The target is a putative carbohydrate-binding protein with CBM5 and CBM33 domains from Actinomadura, possibly represented here by a single domain.

Target sequence: MTAGQSFAISWQFTAAHATTSFRYFLTKDGWDATRPLTRDALELTPFLQQNYNGRPPSGQTTHTGTLPQRHGRHLMLAVWDIADTGNAFYQCSDLDFG

Starting nanobody, numbered sequentially rather than by an antibody scheme: DVQLQASGGGSVQAGGSLRLSCVASQNLFILPHMGWYRQVPGSQRERVALITRFITIMAGSVEGRFTISRDNAKNSIYLQMNNLKPEDSAVYYCRARRNGFYWGQGTQVTVSS

Here is the predicted structure of the unmutated complex.
């Protein structure tokens, strides 16, 4: 039912950084939503990746895509990978699928 | 406990605008995920928009027309709805997540052609 839902994610930056990529991950279908998130609950292939190759993003950064098919409650992990330092910014979002 | 009070619904003609407001009883810094959902009778509630500290997520069907925002000083989030279409007619609900989900009362939006 919820397969193929389109979406747009926008970031609010306090400062633009030289960027490797933005990667978006979703918990596996069938994960145990009643327990804390563990690495083995996360599908480690991102469903969306936007490469920046060391360039900073523009002032308003929006990425669009289509969500994978899932059922029930899932977590999306958004990862903003900073070039040259290995640092990353993370945002976890709680998504309900039908 | 988190109480949410939504307002701003009403009737408008297609192409019109409305702004929904949702006031939380708690400081928004302790409410990491808030958003707007909508429901047409006979269907499940659907996600319209989510807002966190760092990102917003908009359903593709409303992207470019709706904007979600927050005002931490007023413990409020807003949904600005522009270029409204008849398919946007629904009961709109504010939601917050903390340990569990907290829902506001619905506010009806009706868009006539």
């Amino acid at each position: 039912m919820t397969a193929g839902q389109s979406f747009a994610i926008s970031w609010q930056f306090t400062a633009a950084h030289a960027t490797t990529s933005f990667r978006y991950f979703l918990t596996k279908d069938g994960w145990d939503a009643t327990r804390p998130l563990t690495r083995d609950a996360l599908e480690l292939t991102p469903f969306l990746q936007q490469n920046y190759n060391g360039r900073p993003p523009s002032g308003q950064t929006t990425h669009t895509g289509t969500l994978p098919q899932r059922h029930g409650r899932h977590l999306m992990l958004a990862v903003w990978d900073i070039a040259d330092t290995g640092n990353a910014f993370y945002q976890c979002s709680d998504l309900d699928f039908g | 406990d988190v109480q949410l009070q939504a307002s701003g619904g009403g009737s408008v003609q297609a192409g019109g605008s409305l702004r929904l407001s949702c006031v939380a009883s708690q400081n928004l810094f302790i409410l990491p995920h808030m958003g707007w959902y909508r429901q047409v009778p006979g269907s499940q509630r659907e996600r319209v928009a989510l807002i966190t500290r760092f990102i917003t997520i908009m359903a593709g069907s409303v992207e470019g027309r709706f904007t979600i925002s927050r005002d931490n000083a007023k413990n409020s989030i807003y949904l600005q709805m522009n270029n409204l279409k008849p398919e946007d007619s629904a009961v709109y609900y504010c939601r917050a997540r903390r340990n569990g989900f907290y829902w506001g009362q619905g506010t009806q939006v009706t868009v006539s052609s």

All structures and binding outcomes here are computed predictions, not laboratory measurements.

The first candidate is I57V+M58Y, in the binder's CDR2. Ile57 packs against target Ile9, and Met58 makes a backbone-to-backbone hydrogen bond with target Ala8. The variant is predicted to be a weaker binder, so the starting design stays the baseline. Both contacts survive, leaving the loss unexplained, though the shorter valine may fill the space beside target Ile9 less well.

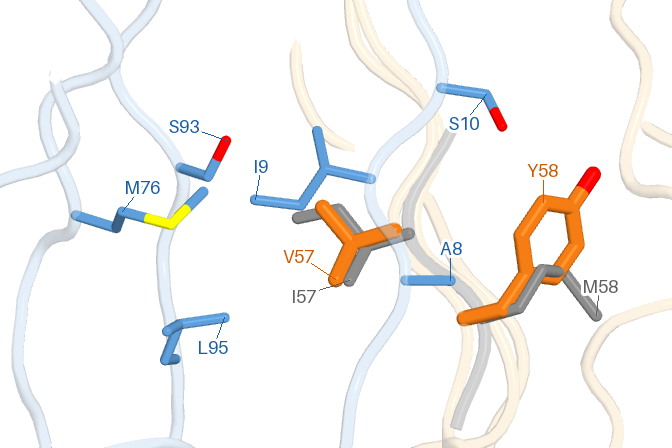
I57V+M58Y near target Ala8, Ile9 and Leu95, with old side chains gray, new ones orange and target residues blue. Throughout, dashed lines are the polar contacts of just the one model drawn; the description keeps to bonds found in a majority of the models.

Next comes F54M+R97T. Binder Phe54 rests on target Gln91 and pairs its backbone with target Gln12. Arg97, in CDR3, forms a salt bridge with target Asp94 but sits near the target's like-charged Arg73. The modelled interaction is essentially unaffected, and the baseline stands. Met54 keeps those contacts and adds target Trp11 and Phe89, while Thr97 only grazes target Asp94. Better packing may offset the lost salt bridge, or neither may matter much.

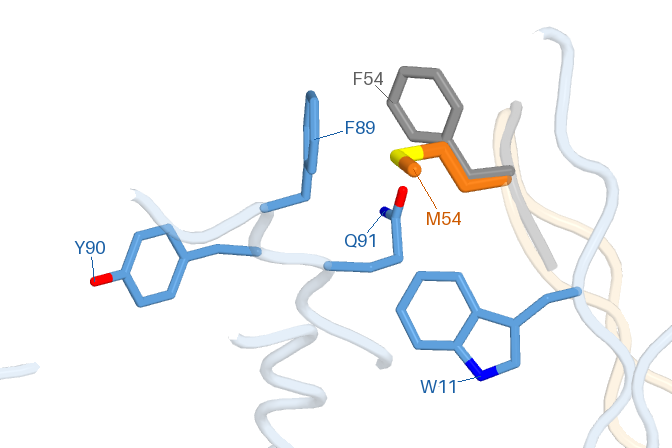
F54M beside target Trp11, Phe89, Tyr90 and Gln91.

L50M+R97E changes binder Leu50, which brushes target Asp94 and Leu95, and reverses the charge of Arg97. The prediction flags a possible affinity loss, and the pair is dropped. Met50 remains marginal. Glu97 bridges to target Arg73 but now lies against target Asp94, probably trading one repulsion for another. Binder Arg47 also loses its hydrogen bond to the target's Asp96 backbone, while gaining contact with target Met1.

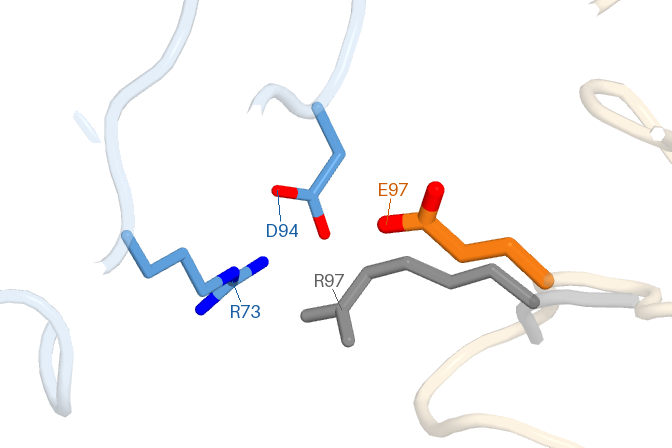
R97E with target Arg73 and Asp94.

F54D+M58L replaces the binder's ring on target Gln91 and its methionine opposite target Ala8. The modelled interface is plausibly less stable, so the baseline holds. Both backbone hydrogen bonds persist, but Asp54 no longer packs on target Gln91. A short, charged side chain probably suits this partly aromatic surface poorly.

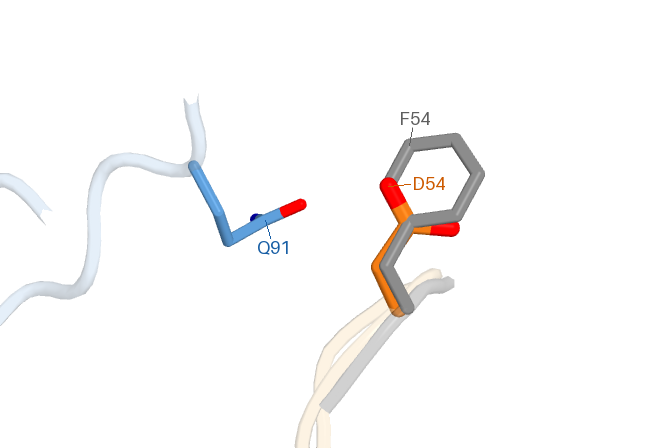
F54D beside target Gln91.

L50P+I57S+R97L alters the binder's lightly engaged Leu50, its Ile57 on target Ile9 and its Arg97 bridge to target Asp94. This candidate is predicted to be a severely compromised binder and is discarded. No reliable bound structure emerges. Proline could distort the binder's strand, serine gives up nonpolar packing and leucine cannot pair with a charge, but their effects cannot be separated.

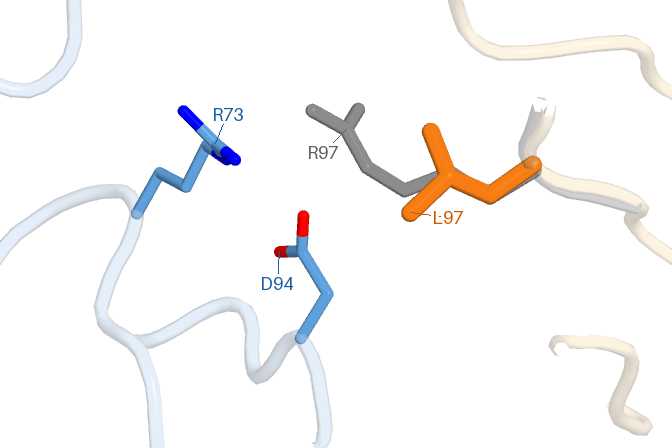
R97L, laid onto the baseline's pose, near target Arg73 and Asp94.

In T56M+R95K, binder Thr56 starts out paired with the backbone of target Ser10, and binder Arg95 skims target Asp94 and Asp96. The computed interaction is about the same, and neither replacement is kept. Met56 adds packing on target Ser10 and Gln12, and Lys95 forms a salt bridge with target Asp96. Such contacts may be too exposed to water to contribute much.

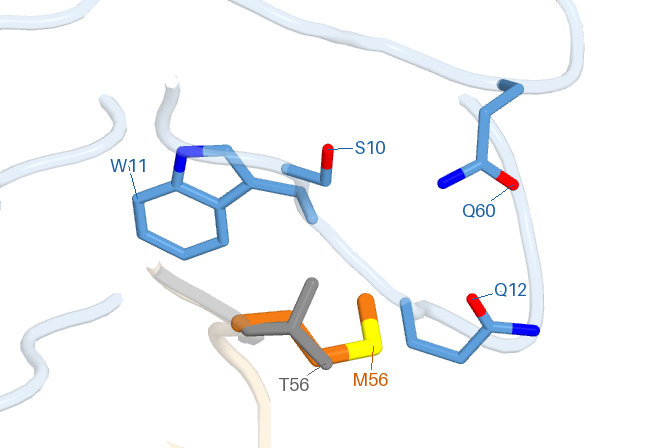
T56M near target Ser10, Trp11 and Gln12.

T52S+I57S shortens binder Thr52, which packs on and hydrogen-bonds to target Gln91, and Ile57, the partner of target Ile9. The flag is a large predicted affinity loss, leaving the baseline in place. The complex cannot be modelled with confidence. Serine at 57 has now appeared in two such collapses, suggesting a need for nonpolar bulk there, although it is never tested alone.

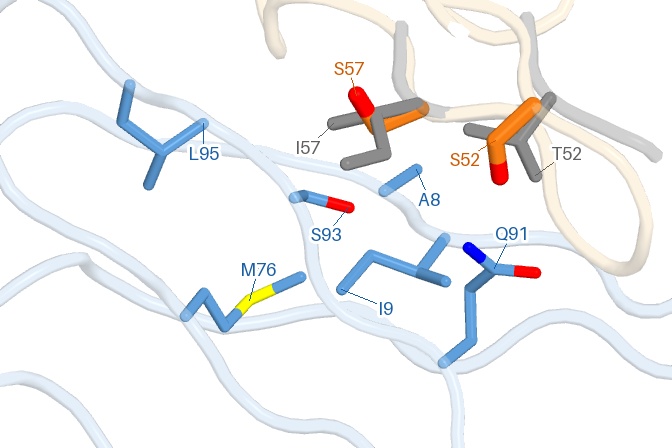
T52S+I57S near target Ile9, Met76, Gln91 and Ser93.

L50I swaps isomers at the binder position that brushes target Asp94 and Leu95. The predicted interface is plausibly as stable as before, and leucine stays. Ile50 makes the same light contacts, so branching seems unimportant here. A new hydrogen bond from binder His33 to the target's Asp94 backbone brings no evident benefit.

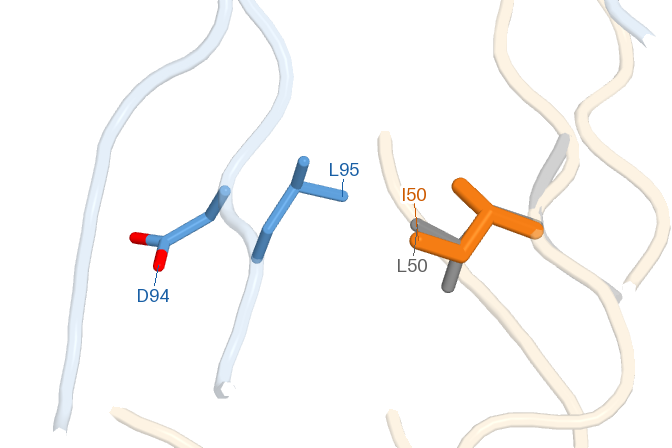
L50I beside target Asp94 and Leu95.

F54W+T56A+M58R changes the binder residues whose backbones pair with target Gln12, Ser10 and Ala8, respectively. The candidate is predicted to bind on a par with the baseline and is not adopted. The pairing is intact, Trp54 packs on target Trp11 and Gln91, and Arg58 hydrogen-bonds to target Ser10. CDR2 appears to lie alongside a target strand, and because that pairing uses main-chain atoms, positions 56 and 58 can probably accept quite different side chains.

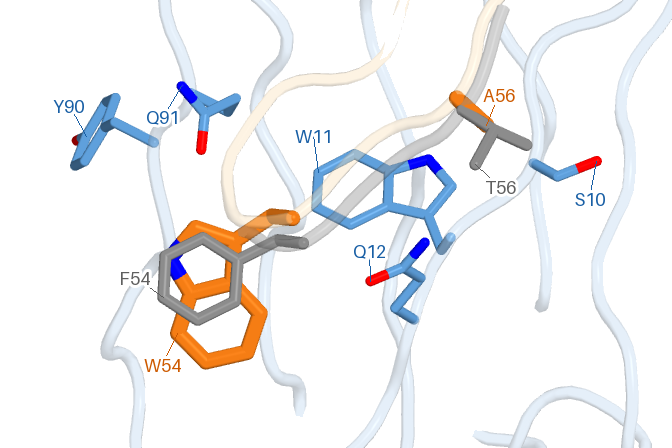
F54W+T56A near target Ser10, Trp11, Gln12 and Gln91.

R53I removes the charge from a binder residue that only just reaches target Gln91. The predicted interaction hardly changes, so arginine remains. Ile53 makes glancing contact with target Gln12 and Gln91, and binder Phe54 picks up target Trp11. Position 53 seems peripheral.

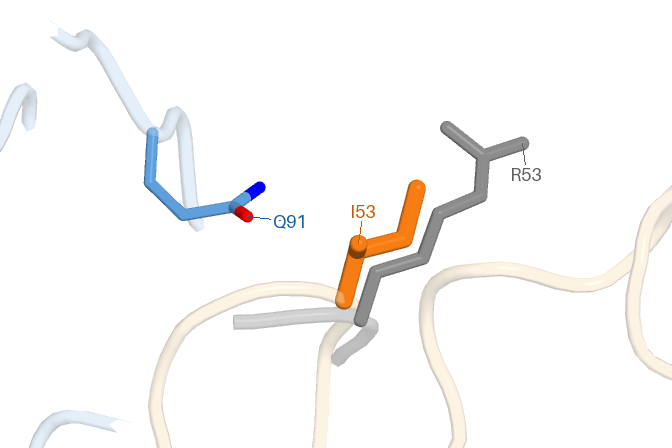
R53I beside target Gln91.

I55N+T56H+R97Y replaces binder Ile55, which packs among target Ile9, Trp11 and Gln91, along with Thr56 opposite target Ser10 and Arg97 at target Asp94. The prediction flags a steep affinity loss, and the candidate is set aside. There is no dependable pose to inspect. Since positions 56 and 97 have tolerated other changes, the likeliest cause is polar asparagine in a largely nonpolar site.

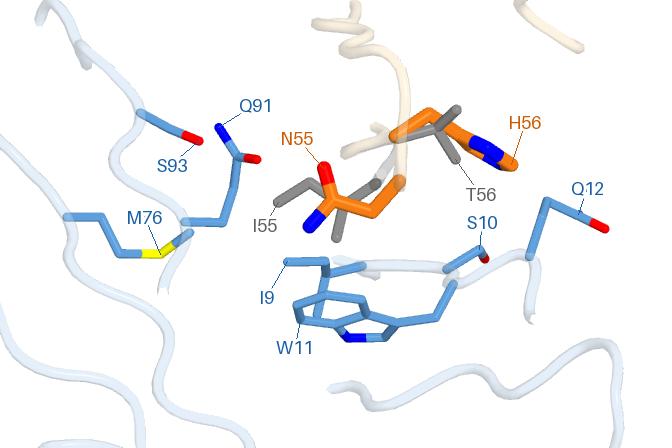
I55N+T56H near target Ile9, Ser10, Trp11 and Gln91.

T52Q lengthens the binder side chain that hydrogen-bonds to target Gln91. The modelled interface is plausibly more stable, and this candidate becomes the baseline. Gln52 packs on target Gln91 and Ser93, exchanging the old hydrogen bond for bonds to Ser93 and the Cys92 backbone. Binder Phe54 also gains target Trp11. This lone replacement earns the credit, probably because its amide reaches polar groups that threonine cannot.

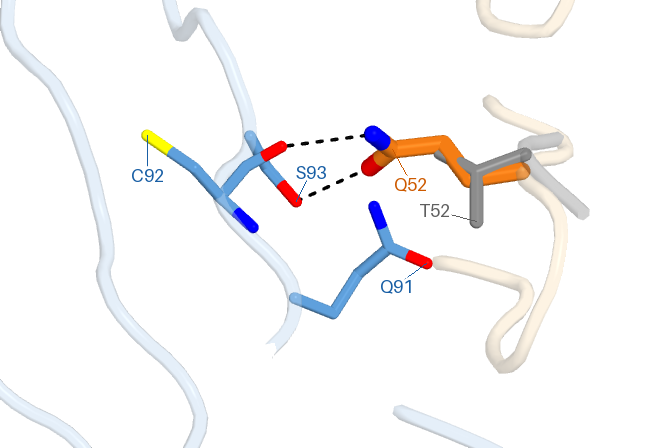
T52Q with target Gln91, Cys92 and Ser93.

Q52T+R97S takes away the binder's glutamine at target Cys92 and Ser93 and its arginine at target Asp94. The variant is predicted to be a poorer binder, so the T52Q baseline stays. Thr52 scarcely meets the target, and Ser97 substitutes a hydrogen bond for the salt bridge. Binder His33 gains contacts from target Cys92 to Asp94, apparently without compensating. Undoing the previous gain may be explanation enough.

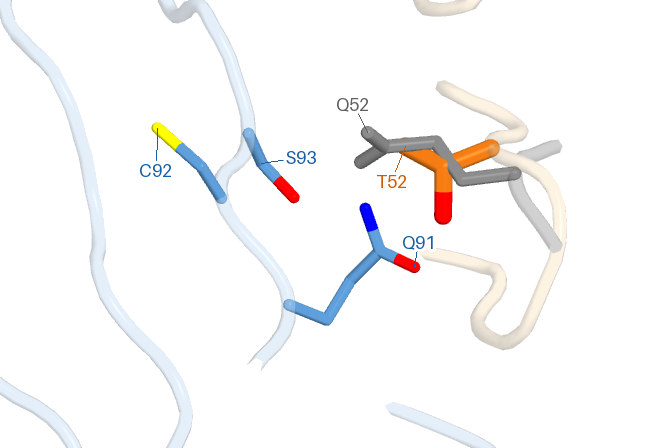
Q52T with target Gln91, Cys92 and Ser93.

R53Y+I55R+R97K involves the binder's peripheral Arg53, its Ile55 against target Ile9 and Trp11, and its Arg97 at target Asp94. The predicted interaction suffers badly, and nothing is carried forward. No trustworthy complex results. Lysine preserves the charge at 97 and position 53 has little contact, so suspicion falls on forcing a long, charged arginine into the site of Ile55.

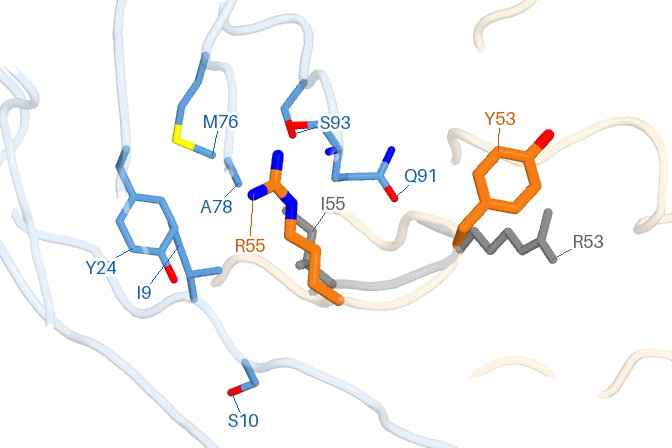
R53Y+I55R, laid onto the baseline's pose, near target Ile9, Met76, Ala78 and Gln91.

Q52N+I55Y+I57N shortens the binder's amide at target Ser93 and replaces both isoleucines that contact target Ile9. The flag is a major predicted loss of affinity, and the baseline is retained. The binder cannot be placed with any certainty. Tyrosine may be too bulky at 55, asparagine too polar at 57, or the shorter amide unable to reach its partners.

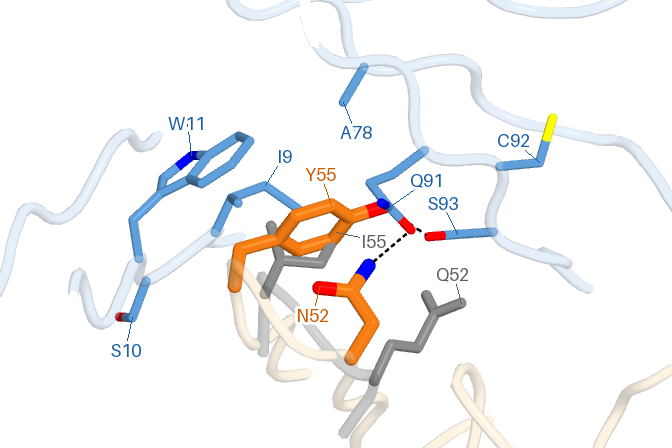
Q52N+I55Y near target Ile9, Trp11, Gln91 and Ser93.

Q52L+I55M+R97N changes binder Gln52 at target Cys92 and Ser93, Ile55 at target Ile9, Trp11 and Gln91, and Arg97 at target Asp94. The computed interface is plausibly less stable, so the candidate is dropped. Met55 keeps the isoleucine's partners and adds target Ala78. Leu52 still packs but cannot hydrogen-bond through its side chain, and Asn97 has only a neutral hydrogen bond and packing with target Asp94. These polar losses are the likelier cause.

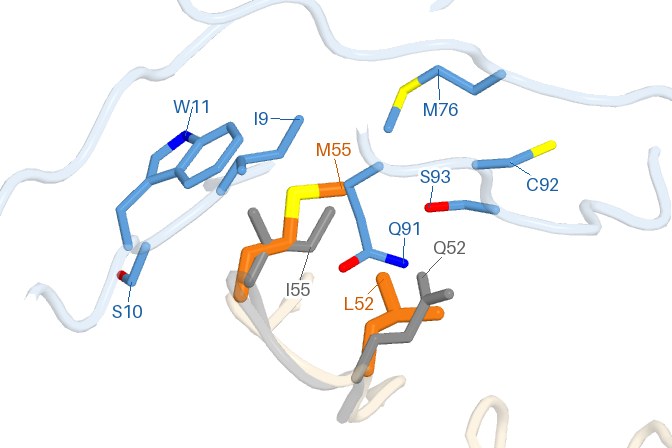
Q52L+I55M near target Ile9, Trp11, Gln91 and Ser93.

F54M+I57M replaces binder Phe54, now against target Trp11, and Ile57, which packs only on target Ile9. The variant is predicted to be an improved binder and becomes the baseline. Met54 keeps its backbone bonds and packs on target Trp11, Tyr90 and Gln91. Met57 extends to target Phe7, Leu67 and Leu95 as well as Ile9. A long, flexible chain plausibly fills this hydrophobic pocket better, though the gain belongs to the pair.

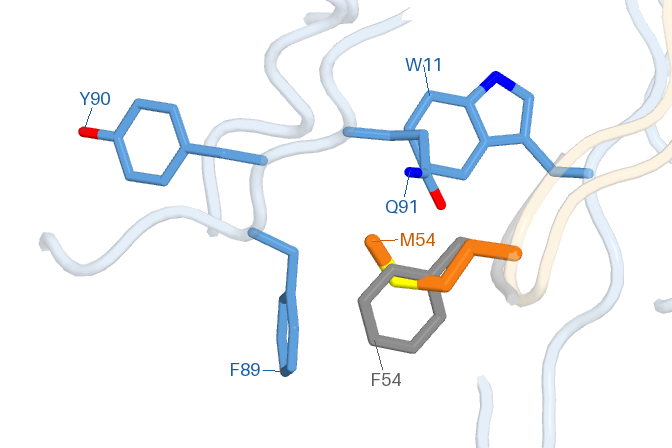
F54M beside target Trp11, Phe89, Tyr90 and Gln91.

M58L alone changes the binder residue paired with target Ala8. The predicted interaction is effectively unchanged, and the baseline keeps methionine. Leu58 makes the same backbone bond, which suggests that aspartate was the liability in F54D+M58L.

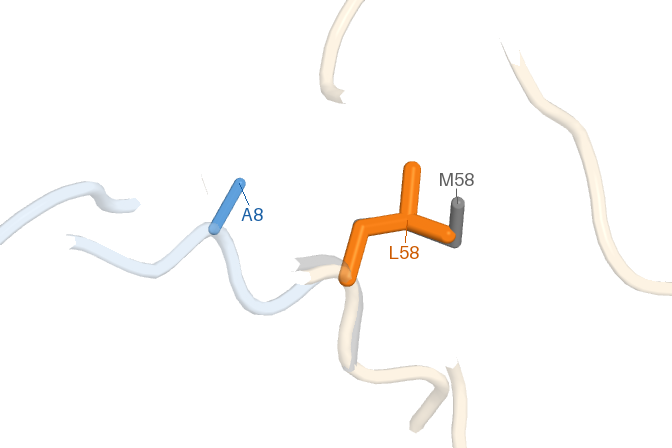
M58L beside target Ala8.

Q52T+I55M+M58L revisits binder Gln52 at target Cys92 and Ser93, Ile55 at target Ile9, Trp11 and Gln91, and Met58 opposite target Ala8. The prediction flags a possible affinity gain, and all three replacements enter the baseline. Thr52 hydrogen-bonds to target Gln91, Met55 packs on target Trp11 and Gln91, and Leu58 keeps its backbone bond. Elsewhere, binder His33 gains a hydrogen bond to target Asp94, Leu50 packs on target Ser93, and Met54 reaches target Trp80.

The replaced residues' own contacts do not explain the gain, and both Q52T and I55M appeared earlier in weaker candidates. With methionines at 54 and 57, the binder may settle differently and no longer need the glutamine's reach.

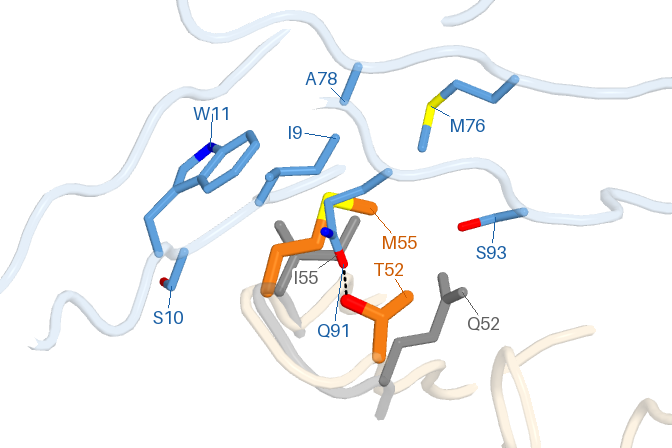
Q52T+I55M near target Ile9, Trp11, Gln91 and Ser93.

This is the best design overall, with a confidently modelled interface and far better predicted binding than the start. Its net replacements are F54M+I55M+I57M+M58L.

Final sequence: DVQLQASGGGSVQAGGSLRLSCVASQNLFILPHMGWYRQVPGSQRERVALITRMMTMLAGSVEGRFTISRDNAKNSIYLQMNNLKPEDSAVYYCRARRNGFYWGQGTQVTVSS

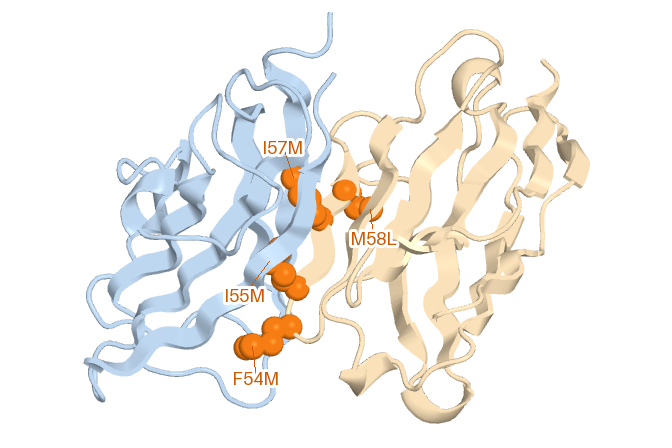
The final complex, with the target pale blue, the binder pale orange and side chains that differ from the start as orange spheres.

The predictions favor a binder that pairs the backbones of positions 54, 56, 58 and 60 with target Gln12, Ser10, Ala8 and Ser6, and supports that pairing with nonpolar packing. Methionine suits 54 against target Trp11, Trp80 and Phe89, although aromatic rings are also tolerated. Position 55 favors isoleucine or methionine by target Trp11 and Gln91, and 57 favors a long hydrophobic chain reaching target Phe7, Ile9, Leu67 and Leu95. Position 52 does best with a hydrogen-bonding side chain, glutamine or threonine depending on its neighbors, while 53, 56 and 58 appear permissive.

Around this core, the best model retains binder Arg47 at target Gln5, Leu95 and Asp96, binder His33 and Arg97 at target Asp94, and binder Arg95 at target Asp96. No candidate that replaces Arg97 improves, despite the nearby target Arg73, though its salt bridge does not appear indispensable. The predictions argue against polar or charged residues at 55 and 57, aspartate at 54, glutamate at 97 and proline at 50, with the caution that each was tested only alongside other replacements.